A surface that mixes hydrocarbon with charge poses two problems at once: a partner must cover the nonpolar side chains, and it must compensate any charged groups that lose their water in the process. The site considered here, on proteasome assembly chaperone 3 from Giardia intestinalis, was of this kind, with leucines and aromatic rings lying among arginines, lysines and acidic residues. The binder was an antibody Fv. Nothing was tested at the bench, and all structures and effects on binding were a model's predictions.

The target sequence was: MNVPQTIGSDQSTAERKLGITTIKTSIGELYIQQHMDSALVTISETGKISHVIRVTSVGSQAETTILFGDRCETDFRLLAREFWRKLGCEVILCLGVRKRTYPELKRILNL

The starting Fv was: VH: QVQLQESGPGLVKPSQTLSLTCSFSGFSLDTILIDLGWIRQPSGKGLEWLAYIYWDDKKLYNPSLKSRLTISKDTSKNQVSLKITSVTAADTAVYFCAREGLFDLYYWGQGTLVTVSS VL: DIQMTQSTSSLSASVGDRVTITCRASQRIDNDLAWYQQKPGKAVKLLIYYAKYLESGVPSRFSGSGSGTDYTLTISSLQQEDFATYFCQQGFSYPPTFGQGTKLEIK

Structure prediction before any mutation:
């Protein structure tokens, strides 16, 4: 069971819009593609992707897996976990951004 | 400036329903990725998370209290509400609302004391 | 549930002192730990997120460190306005849980 969705037992997937939400940021457009139980989040400065990160719930915890890119990357892992926490579902984060610390990413993506 | 203000009944009798409202300014609940929650603190005790409502109206409840909790929002009034049914003395606490958005600061209200007493 | 333990409930110190407040999780929490400041009659304020990052607007005398299960909040030079209760909170596992608090008192 996904932790954010199973705590509180609210299954409000019918309230999500099918489609793409686009948020303008200082480094490019952030695309959030929402589905019933998952979201695909994409941002790229150049149109290329350097990391693909999946966040899933295992019991009441998040499990973060780098599917493509530098497996030692930590700041992008934190970014992926924050999308999981805020969207309340499993997340695949596709990133094509220059290296930045997590506080820098937080400031730039100021959502 | 983001501001959150809790309001509640102050005193509630056992077995009644406790209703709380969080009013806020400096943002709209329709803003993407802004989520709100309720936390309580019994006197001299730690903080306990109660419920969360996401920007897309998805809801999470603390499993130990789930059957008694209802969270809802009214975006036209910039308000989020929490109801707790069948209250007992164990529900006496200061109740806080708090806001979390994507990478936003946690903003907490000042809290409102609710006493459950016969 | 992940239990958060702040072994010290009250700590006395003088203005100018370096103060360290500790927090222990009952299991590893991957640095998903926040520190909050609570003063009576005031809104709770976030100080530190992800164990070590300083929240915007928080004075640089505050810092956080730790990993695994053991985390600390440090105030490098205590000021009069730092008299408050400090809580840690894990966000690694649902439900999010809090330490019982450490009250910092000025001698």
């Amino acid at each position: 069971m996904n932790v954010p969705q199973t705590i509180g037992s609210d299954q409000s997937t019918a309230e999500r819009k099918l489609g793409i939400t686009t948020i303008k940021t200082s480094i490019g457009e952030l695309y959030i593609q929402q589905h019933m139980d998952s979201a695909l989040v994409t941002i790229s400065e150049t149109g290329k992707i350097s990391h693909v990160i999946r966040v899933t719930s295992v019991g009441s915890q998040a499990e973060t897996t780098i599917l493509f890119g530098d497996r030692c990357e930590t700041d992008f892992r934190l970014l992926a976990r924050e999308f999981w926490r805020k969207l309340g579902c499993e997340v695949i984060l596709c990133l094509g951004v220059r290296k930045r610390t997590y506080p820098e990413l937080k400031r730039i993506l100021n959502l | 400036q983001v501001q959150l203000q809790e309001s509640g009944p102050g005193l509630v009798k056992p077995s009644q329903t406790l209703s709380l409202t969080c009013s806020f300014s400096g943002f709209s609940l329709d803003t993407i990725l802004i989520d709100l929650g309720w936390i309580r603190q019994p006197s001299g005790k730690g903080l306990e998370w109660l419920a969360y409502i996401y920007w897309d109206d998805k809801k999470l409840y603390n499993p130990s209290l789930k059957s008694r909790l209802t969270i809802s929002k009214d975006t036209s009034k910039n308000q989020v509400s929490l109801k707790i049914t069948s209250v007992t003395a164990a529900d006496t606490a200061v109740y806080f609302c708090a806001r979390e958005g994507l990478f936003d600061l946690y903003y907490w209200g000042q809290g409102t004391l609710v006493t459950v007493s016969s | 549930d992940i239990q958060m333990t702040q072994s010290t409930s009250s700590l006395s110190a003088s203005v100018g002192d370096r103060v360290t407040i500790t927090c222990r999780a009952s299991q590893r929490i991957d640095n998903d730990l926040a520190w909050y400041q609570q003063k009576p009659g005031k809104a709770v304020k976030l100080l530190i997120y992800y164990a070590k990052y300083l929240e915007s607007g928080v004075p640089s005398r505050f810092s956080g460190s730790g990993s695994g299960t053991d985390y600390t909040l440090t105030i490098s030079s205590l000021q009069q306005e730092d008299f408050a209760t400090y809580f840690c909170q894990q966000g690694f596992s649902y439900p999010p849980t809090f330490g019982q608090g450490t009250k910092l008192e000025i001698k």

Residues are numbered sequentially along each chain, not by an antibody scheme. Those marked heavy or light belong to the Fv, and all others to the target. Each mutant was made from, and compared with, the best design up to that point, called the parent.

With heavy L33F, in CDR-H1, the modelled interface improved. The leucine had rested against target I32, L87 and L111. Phenylalanine kept these neighbours, reached F83 and K86 as well, and formed a hydrogen bond to K86 through its backbone. Nearby, heavy W55 gained a hydrogen bond to the K86 backbone, while heavy K58 lost one to G88. The larger ring probably filled this nonpolar patch more completely. The mutant became the parent.

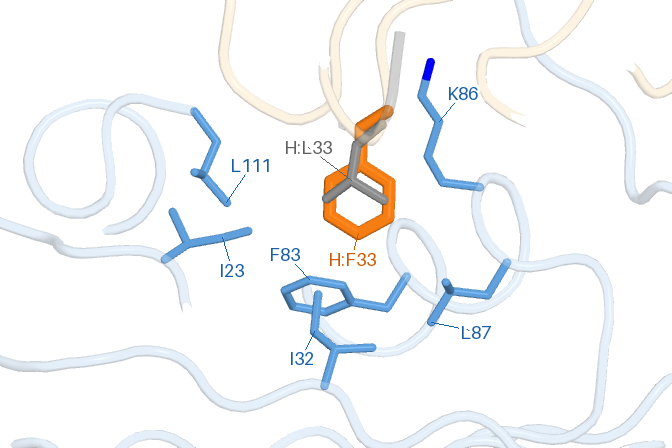
Heavy L33F is shown with target I23, I32, F83, K86, L87 and L111, with the old side chain gray, the new one orange and the target residues blue. These views use one predicted model apiece and draw its polar contacts as dashes; the text counts only contacts that most of the models share.

Heavy Y61H + light D32A was disfavored by the calculation. In CDR-H2, histidine exchanged the tyrosine's contact with Q11 for a hydrogen bond to D10. In CDR-L1, alanine gave up the aspartate's salt bridges to R81 and R85. The Fv shifted, drawing heavy L102 away from F83 and L111. Depriving the arginines of their counter-charge was a plausible cost, although neither mutation was examined alone.

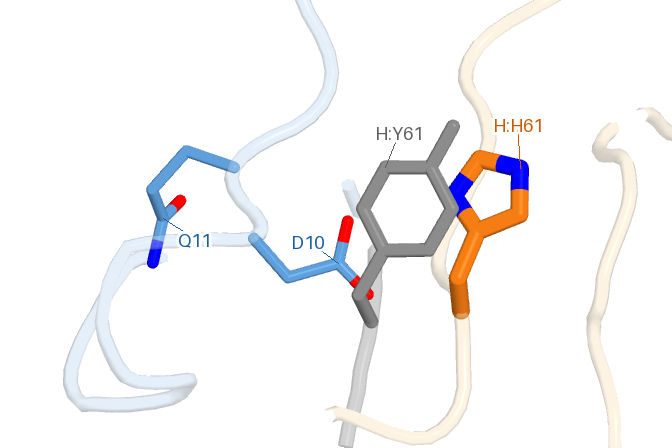
Heavy Y61H is shown beside target D10 and Q11.

The modelled interface deteriorated with heavy Y106F + light Y49G. Heavy position 106, in CDR-H3, only grazed M1 with either ring. The framework residue light Y49 had lain against Y102, and glycine left no side chain to do so. Light S93 also lost its contact with Q61. The missing light-chain ring seemed the likelier cause, though the pairing left this uncertain.

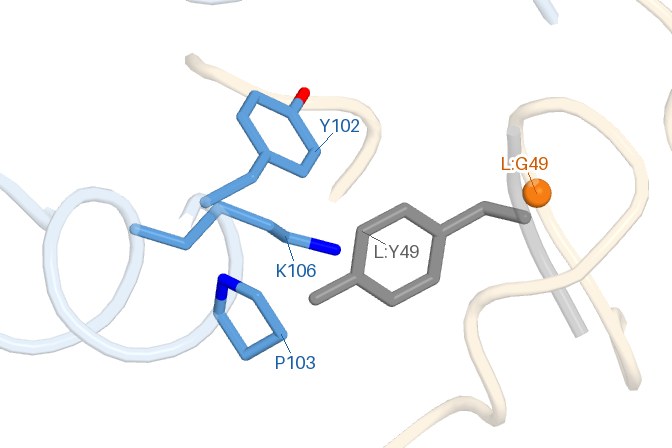
Light Y49G is shown with target Y102, P103 and K106.

Heavy L102K + light Y53M was strongly disfavored. The CDR-H3 leucine had nestled among E82, F83, K86 and L111, whereas lysine, in a shifted complex, touched only N110. In CDR-L2, methionine retained the tyrosine's contact with P103 but lost Y102 and a hydrogen bond to D75. Either a charge at a largely nonpolar spot or the removal of an aromatic ring could have been responsible.

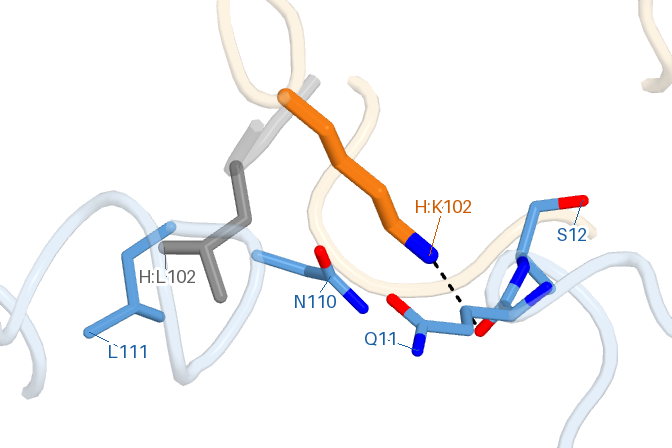
Heavy L102K is shown near target Q11, S12, N110 and L111, with the parent laid onto the new pose.

The calculation favored heavy D30P + heavy E100R. Neither residue at heavy position 30, in CDR-H1, made lasting contact with the target. In CDR-H3, arginine lost the glutamate's contacts with M1 and N2, kept the backbone hydrogen bond to K86, and brought positive charge close to R85 and K86, which would ordinarily be a penalty. These local contacts did not explain the gain.

The Fv also settled differently. Heavy I32 reached target I32 and L87, and heavy Y54 formed a hydrogen bond to the R85 backbone. Heavy W55 lost its bond to K86, and R16 lost both a salt bridge with heavy D56 and an unfavorable approach to heavy K58. The benefit may have come from this repositioning, but it could not be assigned to either mutation. Both were carried forward, alongside heavy L33F, in the new parent.

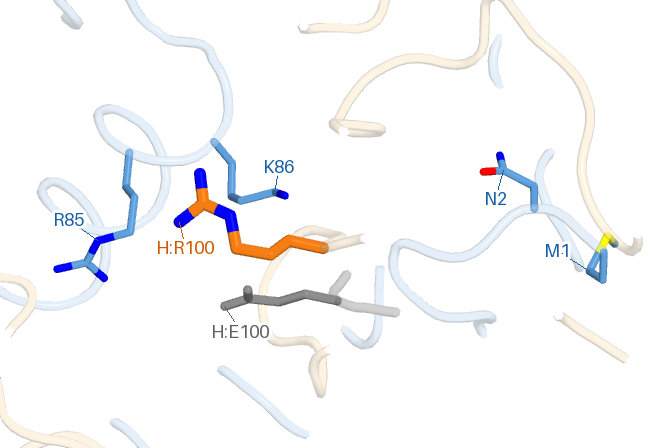
Heavy E100R is shown with target M1, N2, R85 and K86.

With heavy L29T + heavy T31F, both in CDR-H1, the modelled interface deteriorated sharply. Neither original residue had steadily engaged the target, and the new phenylalanine did not either. The new threonine touched N110 and hydrogen-bonded to its backbone, but the Fv moved: heavy I32 lost target I32 and L87, and heavy F33 lost L87. New polar contacts apparently did not repay the lost nonpolar packing.

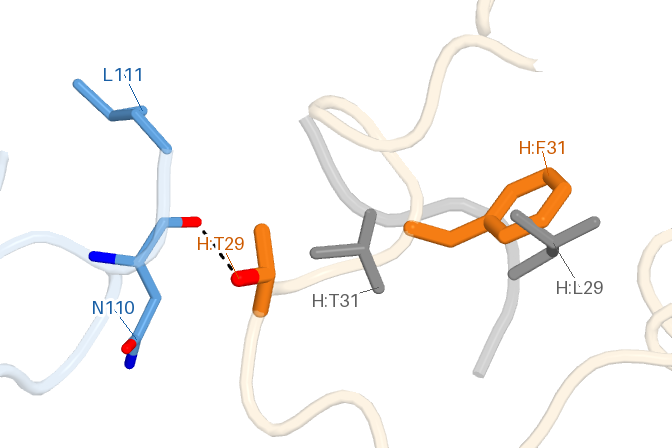
Heavy L29T + heavy T31F is shown near target N110 and L111, with the parent laid onto the new pose.

Heavy L29T alone was strongly disfavored. Neither leucine nor threonine held a contact with the target here, yet the complex shifted and heavy I32 parted from target T21, I32 and L87. This mutation was thus sufficient for a large loss without heavy T31F. The leucine may have braced CDR-H1 from within, a role for which a small polar residue would be poorly suited.

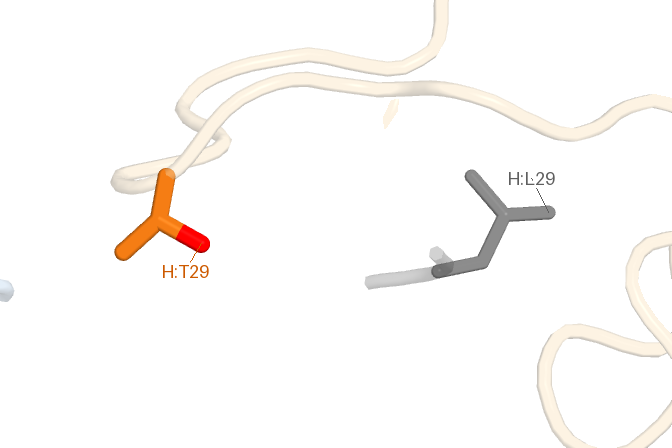
Heavy L29T is shown with the parent laid onto the new pose and no target residue close enough to draw.

Heavy G26V made the modelled interface much worse. Glycine, at the start of CDR-H1, had merely brushed M1. Valine made no stable contact, and the Fv adopted a different pose. So faint a contact hardly accounted for the result. Glycine allows backbone angles that valine resists, so a change in loop shape was a possible cause.

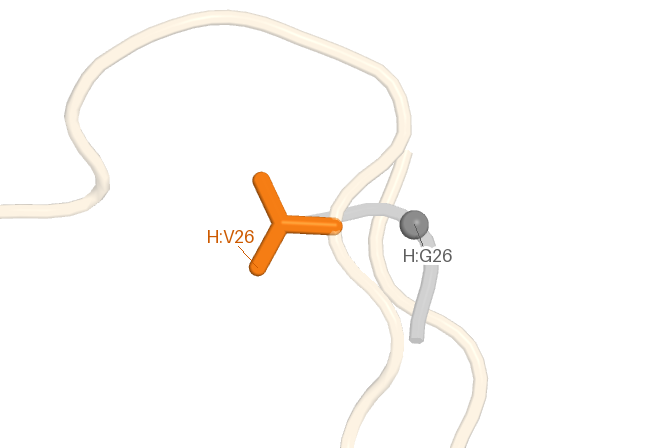
Heavy G26V is shown with the parent superimposed on the new pose and no target residue within drawing range.

Light Y49H was heavily disfavored by the calculation. Histidine lay against Y102 and K106 just as tyrosine had, and the one loss noted elsewhere was between heavy I32 and L87. The smaller, more polar ring may have covered this surface less well, but the contacts left the size of the effect unexplained.

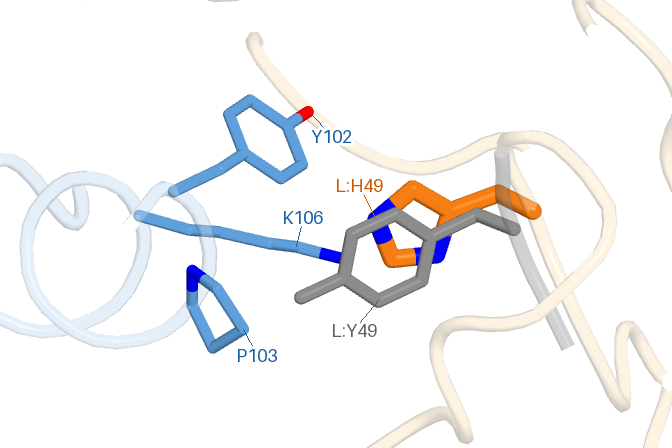
Light Y49H is shown against target Y102, P103 and K106.

After heavy W55L, in CDR-H2, the modelled interface deteriorated. Tryptophan had leaned on Q34, whereas leucine found no steady partner. As the Fv shifted, heavy P30 met I23, but heavy I32 lost T21, heavy L102 lost K86, and heavy K58 lost its hydrogen bond to the L87 backbone. Hydrophobicity alone seemed insufficient here without the reach of the indole.

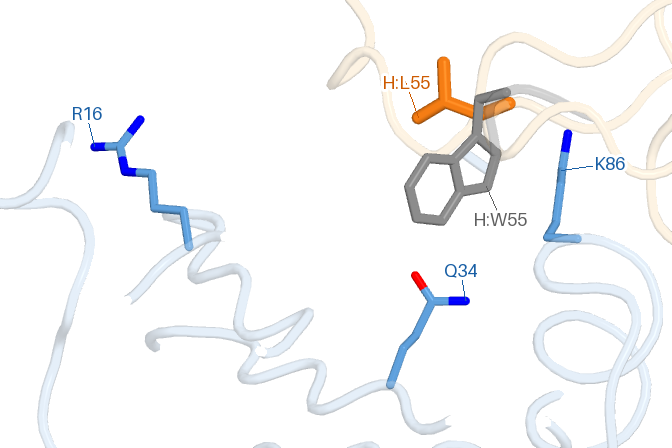
Heavy W55L is shown with target R16, Q34 and K86.

The calculation strongly disfavored light Y49D + light E55R. In the parent, light Y49 had covered Y102 and K106, while light E55, in CDR-L2, paired with the charge of K106. In the shifted mutant, aspartate took over the salt bridge, but the ring contacts vanished and arginine placed a positive charge beside the same lysine. The replacement ion pair apparently could not offset these combined costs.

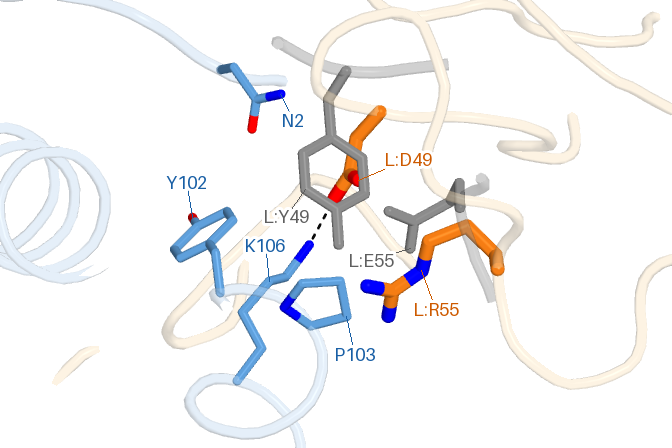
Light Y49D + light E55R is shown with target N2, Y102, P103 and K106.

Heavy G101W + light S93R fared far worse than the parent in the calculation. The CDR-H3 glycine had made glancing contact with K86, and the CDR-L3 serine had rested on Q61. The mutant could not be placed reliably on the target, so its contacts were unknown. Crowding by tryptophan was one possibility, but a contribution from arginine could not be excluded.

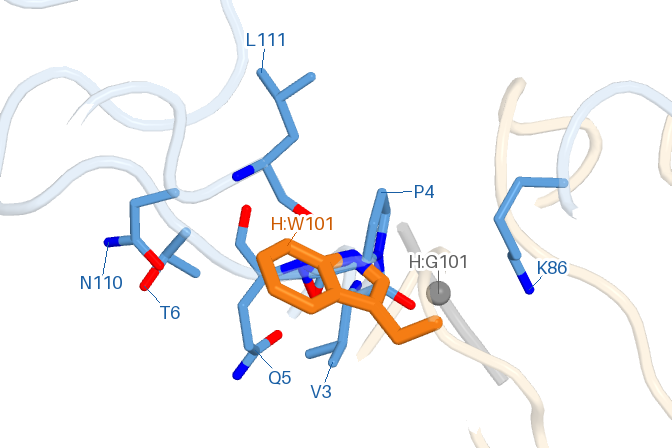
Heavy G101W is laid onto the parent's pose, near target V3, P4, Q5, T6, K86, N110 and L111.

Light Y53R was strongly disfavored. Tyrosine had lain against Y102 and P103, and with arginine no dependable arrangement of the complex emerged. Tyrosine and proline rings offer good surfaces for an aromatic partner. A preference for a ring at this position would fit both this result and the earlier mutant containing methionine.

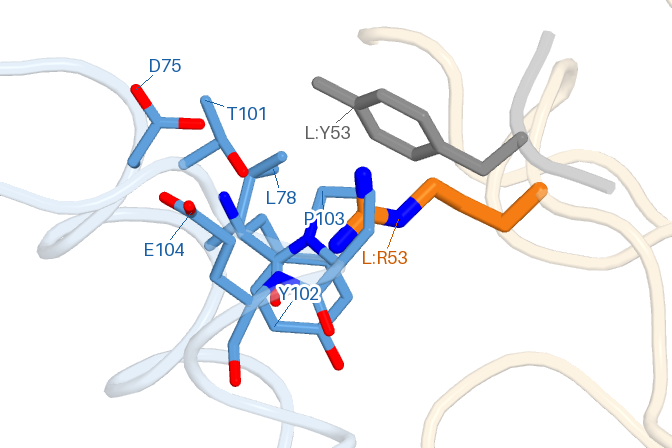
Light Y53R is laid onto the parent's pose, near target D75, L78, T101, Y102, P103 and E104.

With heavy F103R + light Y53R, the modelled interface deteriorated severely. The CDR-H3 phenylalanine had sat among L79, E82, Y102 and K106, sharing Y102 with light Y53. Again the Fv could not be positioned with confidence. Because light Y53R had done as much alone, the separate cost of heavy F103R remained unknown.

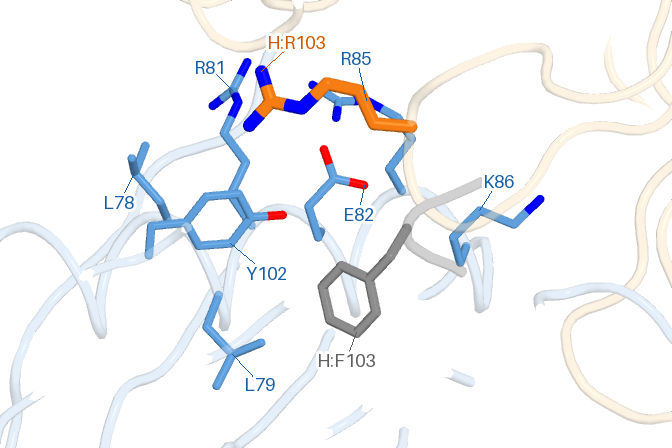
Heavy F103R is laid onto the parent's pose, among target L78, L79, R81, E82, R85, K86 and Y102.

Light Y94A, in CDR-L3, was disfavored. The tyrosine had hydrogen-bonded to S60 through its backbone. Alanine has the same backbone groups, yet it lost these bonds, and in the shifted complex heavy Y54 also let go of R85 and K86. The ring may have helped hold its loop where the main chain could meet the target.

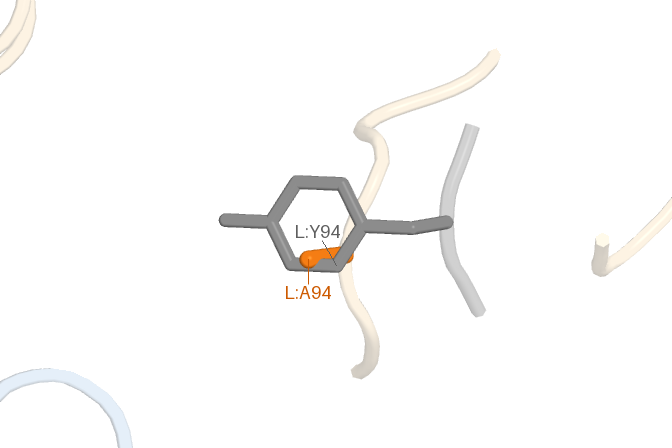
Light Y94A is shown with the parent laid onto the new pose and no target residue near enough to include.

Light Y50L + light G91D was neither favored nor disfavored to any clear degree. In CDR-L2, leucine kept the contacts with L78 and Y102 but lost the tyrosine's packing against E82 and its hydrogen bonds to E82 and R85. In CDR-L3, aspartate preserved the backbone hydrogen bond to R85 and added packing and a salt bridge there. With a shift in pose, light D30 paired with R81, while heavy I32 lost target I32 and L87. Gains and losses appeared to cancel, and the parent was retained.

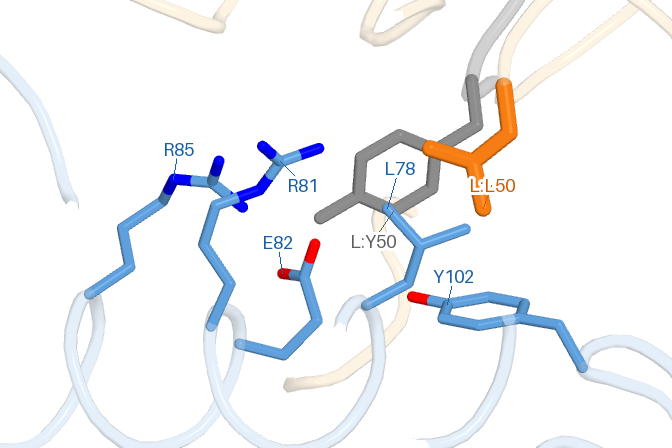
Light Y50L is shown with target L78, R81, E82, R85 and Y102.

Light D32E worsened the modelled interface. Aspartate had bridged both R81 and R85, whereas glutamate paired only with R81. The Fv shifted, and heavy I32 lost T21 and L87. Since the charge was unchanged, the extra methylene probably put the carboxylate out of position for sharing between the arginines.

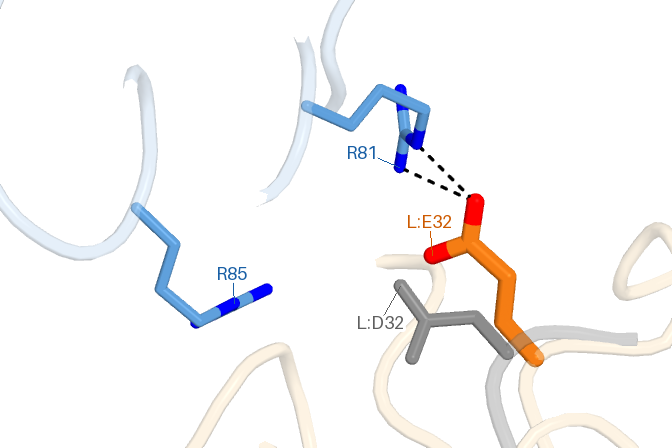
Light D32E is shown with target R81 and R85.

The best design overall was therefore heavy D30P + heavy L33F + heavy E100R. The calculation favored it by a wide margin over the starting Fv, although its interface was predicted with only moderate confidence.

Its sequence was: VH: QVQLQESGPGLVKPSQTLSLTCSFSGFSLPTIFIDLGWIRQPSGKGLEWLAYIYWDDKKLYNPSLKSRLTISKDTSKNQVSLKITSVTAADTAVYFCARRGLFDLYYWGQGTLVTVSS VL: DIQMTQSTSSLSASVGDRVTITCRASQRIDNDLAWYQQKPGKAVKLLIYYAKYLESGVPSRFSGSGSGTDYTLTISSLQQEDFATYFCQQGFSYPPTFGQGTKLEIK

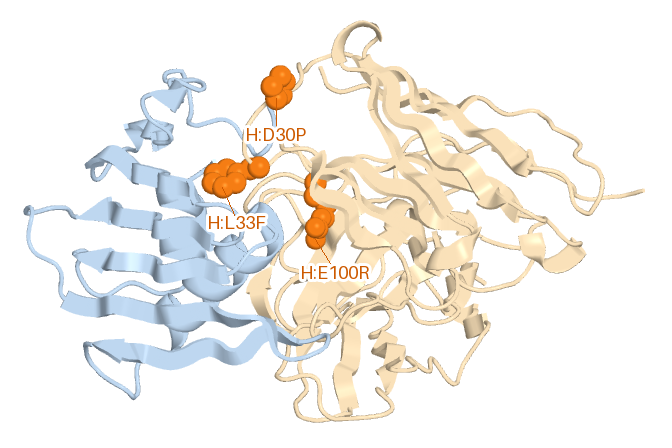
The whole final complex is shown with the target pale blue, the Fv pale orange and the side chains that differ from the start as orange spheres.

For this target, the predictions favored nonpolar cover combined with precisely placed acids. On the heavy chain, phenylalanine was preferred to leucine at position 33, where it lay against target I23, I32, F83, K86, L87 and L111. Heavy I32, heavy L102 and heavy F103 extended this cover, though none was mutated alone, and heavy position 55 did better with tryptophan than with leucine. Heavy P30 and heavy R100 were supported only as a pair.

On the light chain, the predictions favored tyrosines at positions 49 and 53 around target Y102, and a short acid at position 32 between target R81 and R85. Light E55 supplied the counter-charge for K106. Light Y50 could give way to leucine, at least when light position 91 offered R85 an aspartate.

The calculation generally disfavored replacing the contacting rings with small or charged side chains, and removing or lengthening the acid at the arginine pair. It also disfavored the mutations tried at heavy G26, heavy L29 and light Y94, residues that offered the target little or no side-chain contact but may have held the binding loops in shape.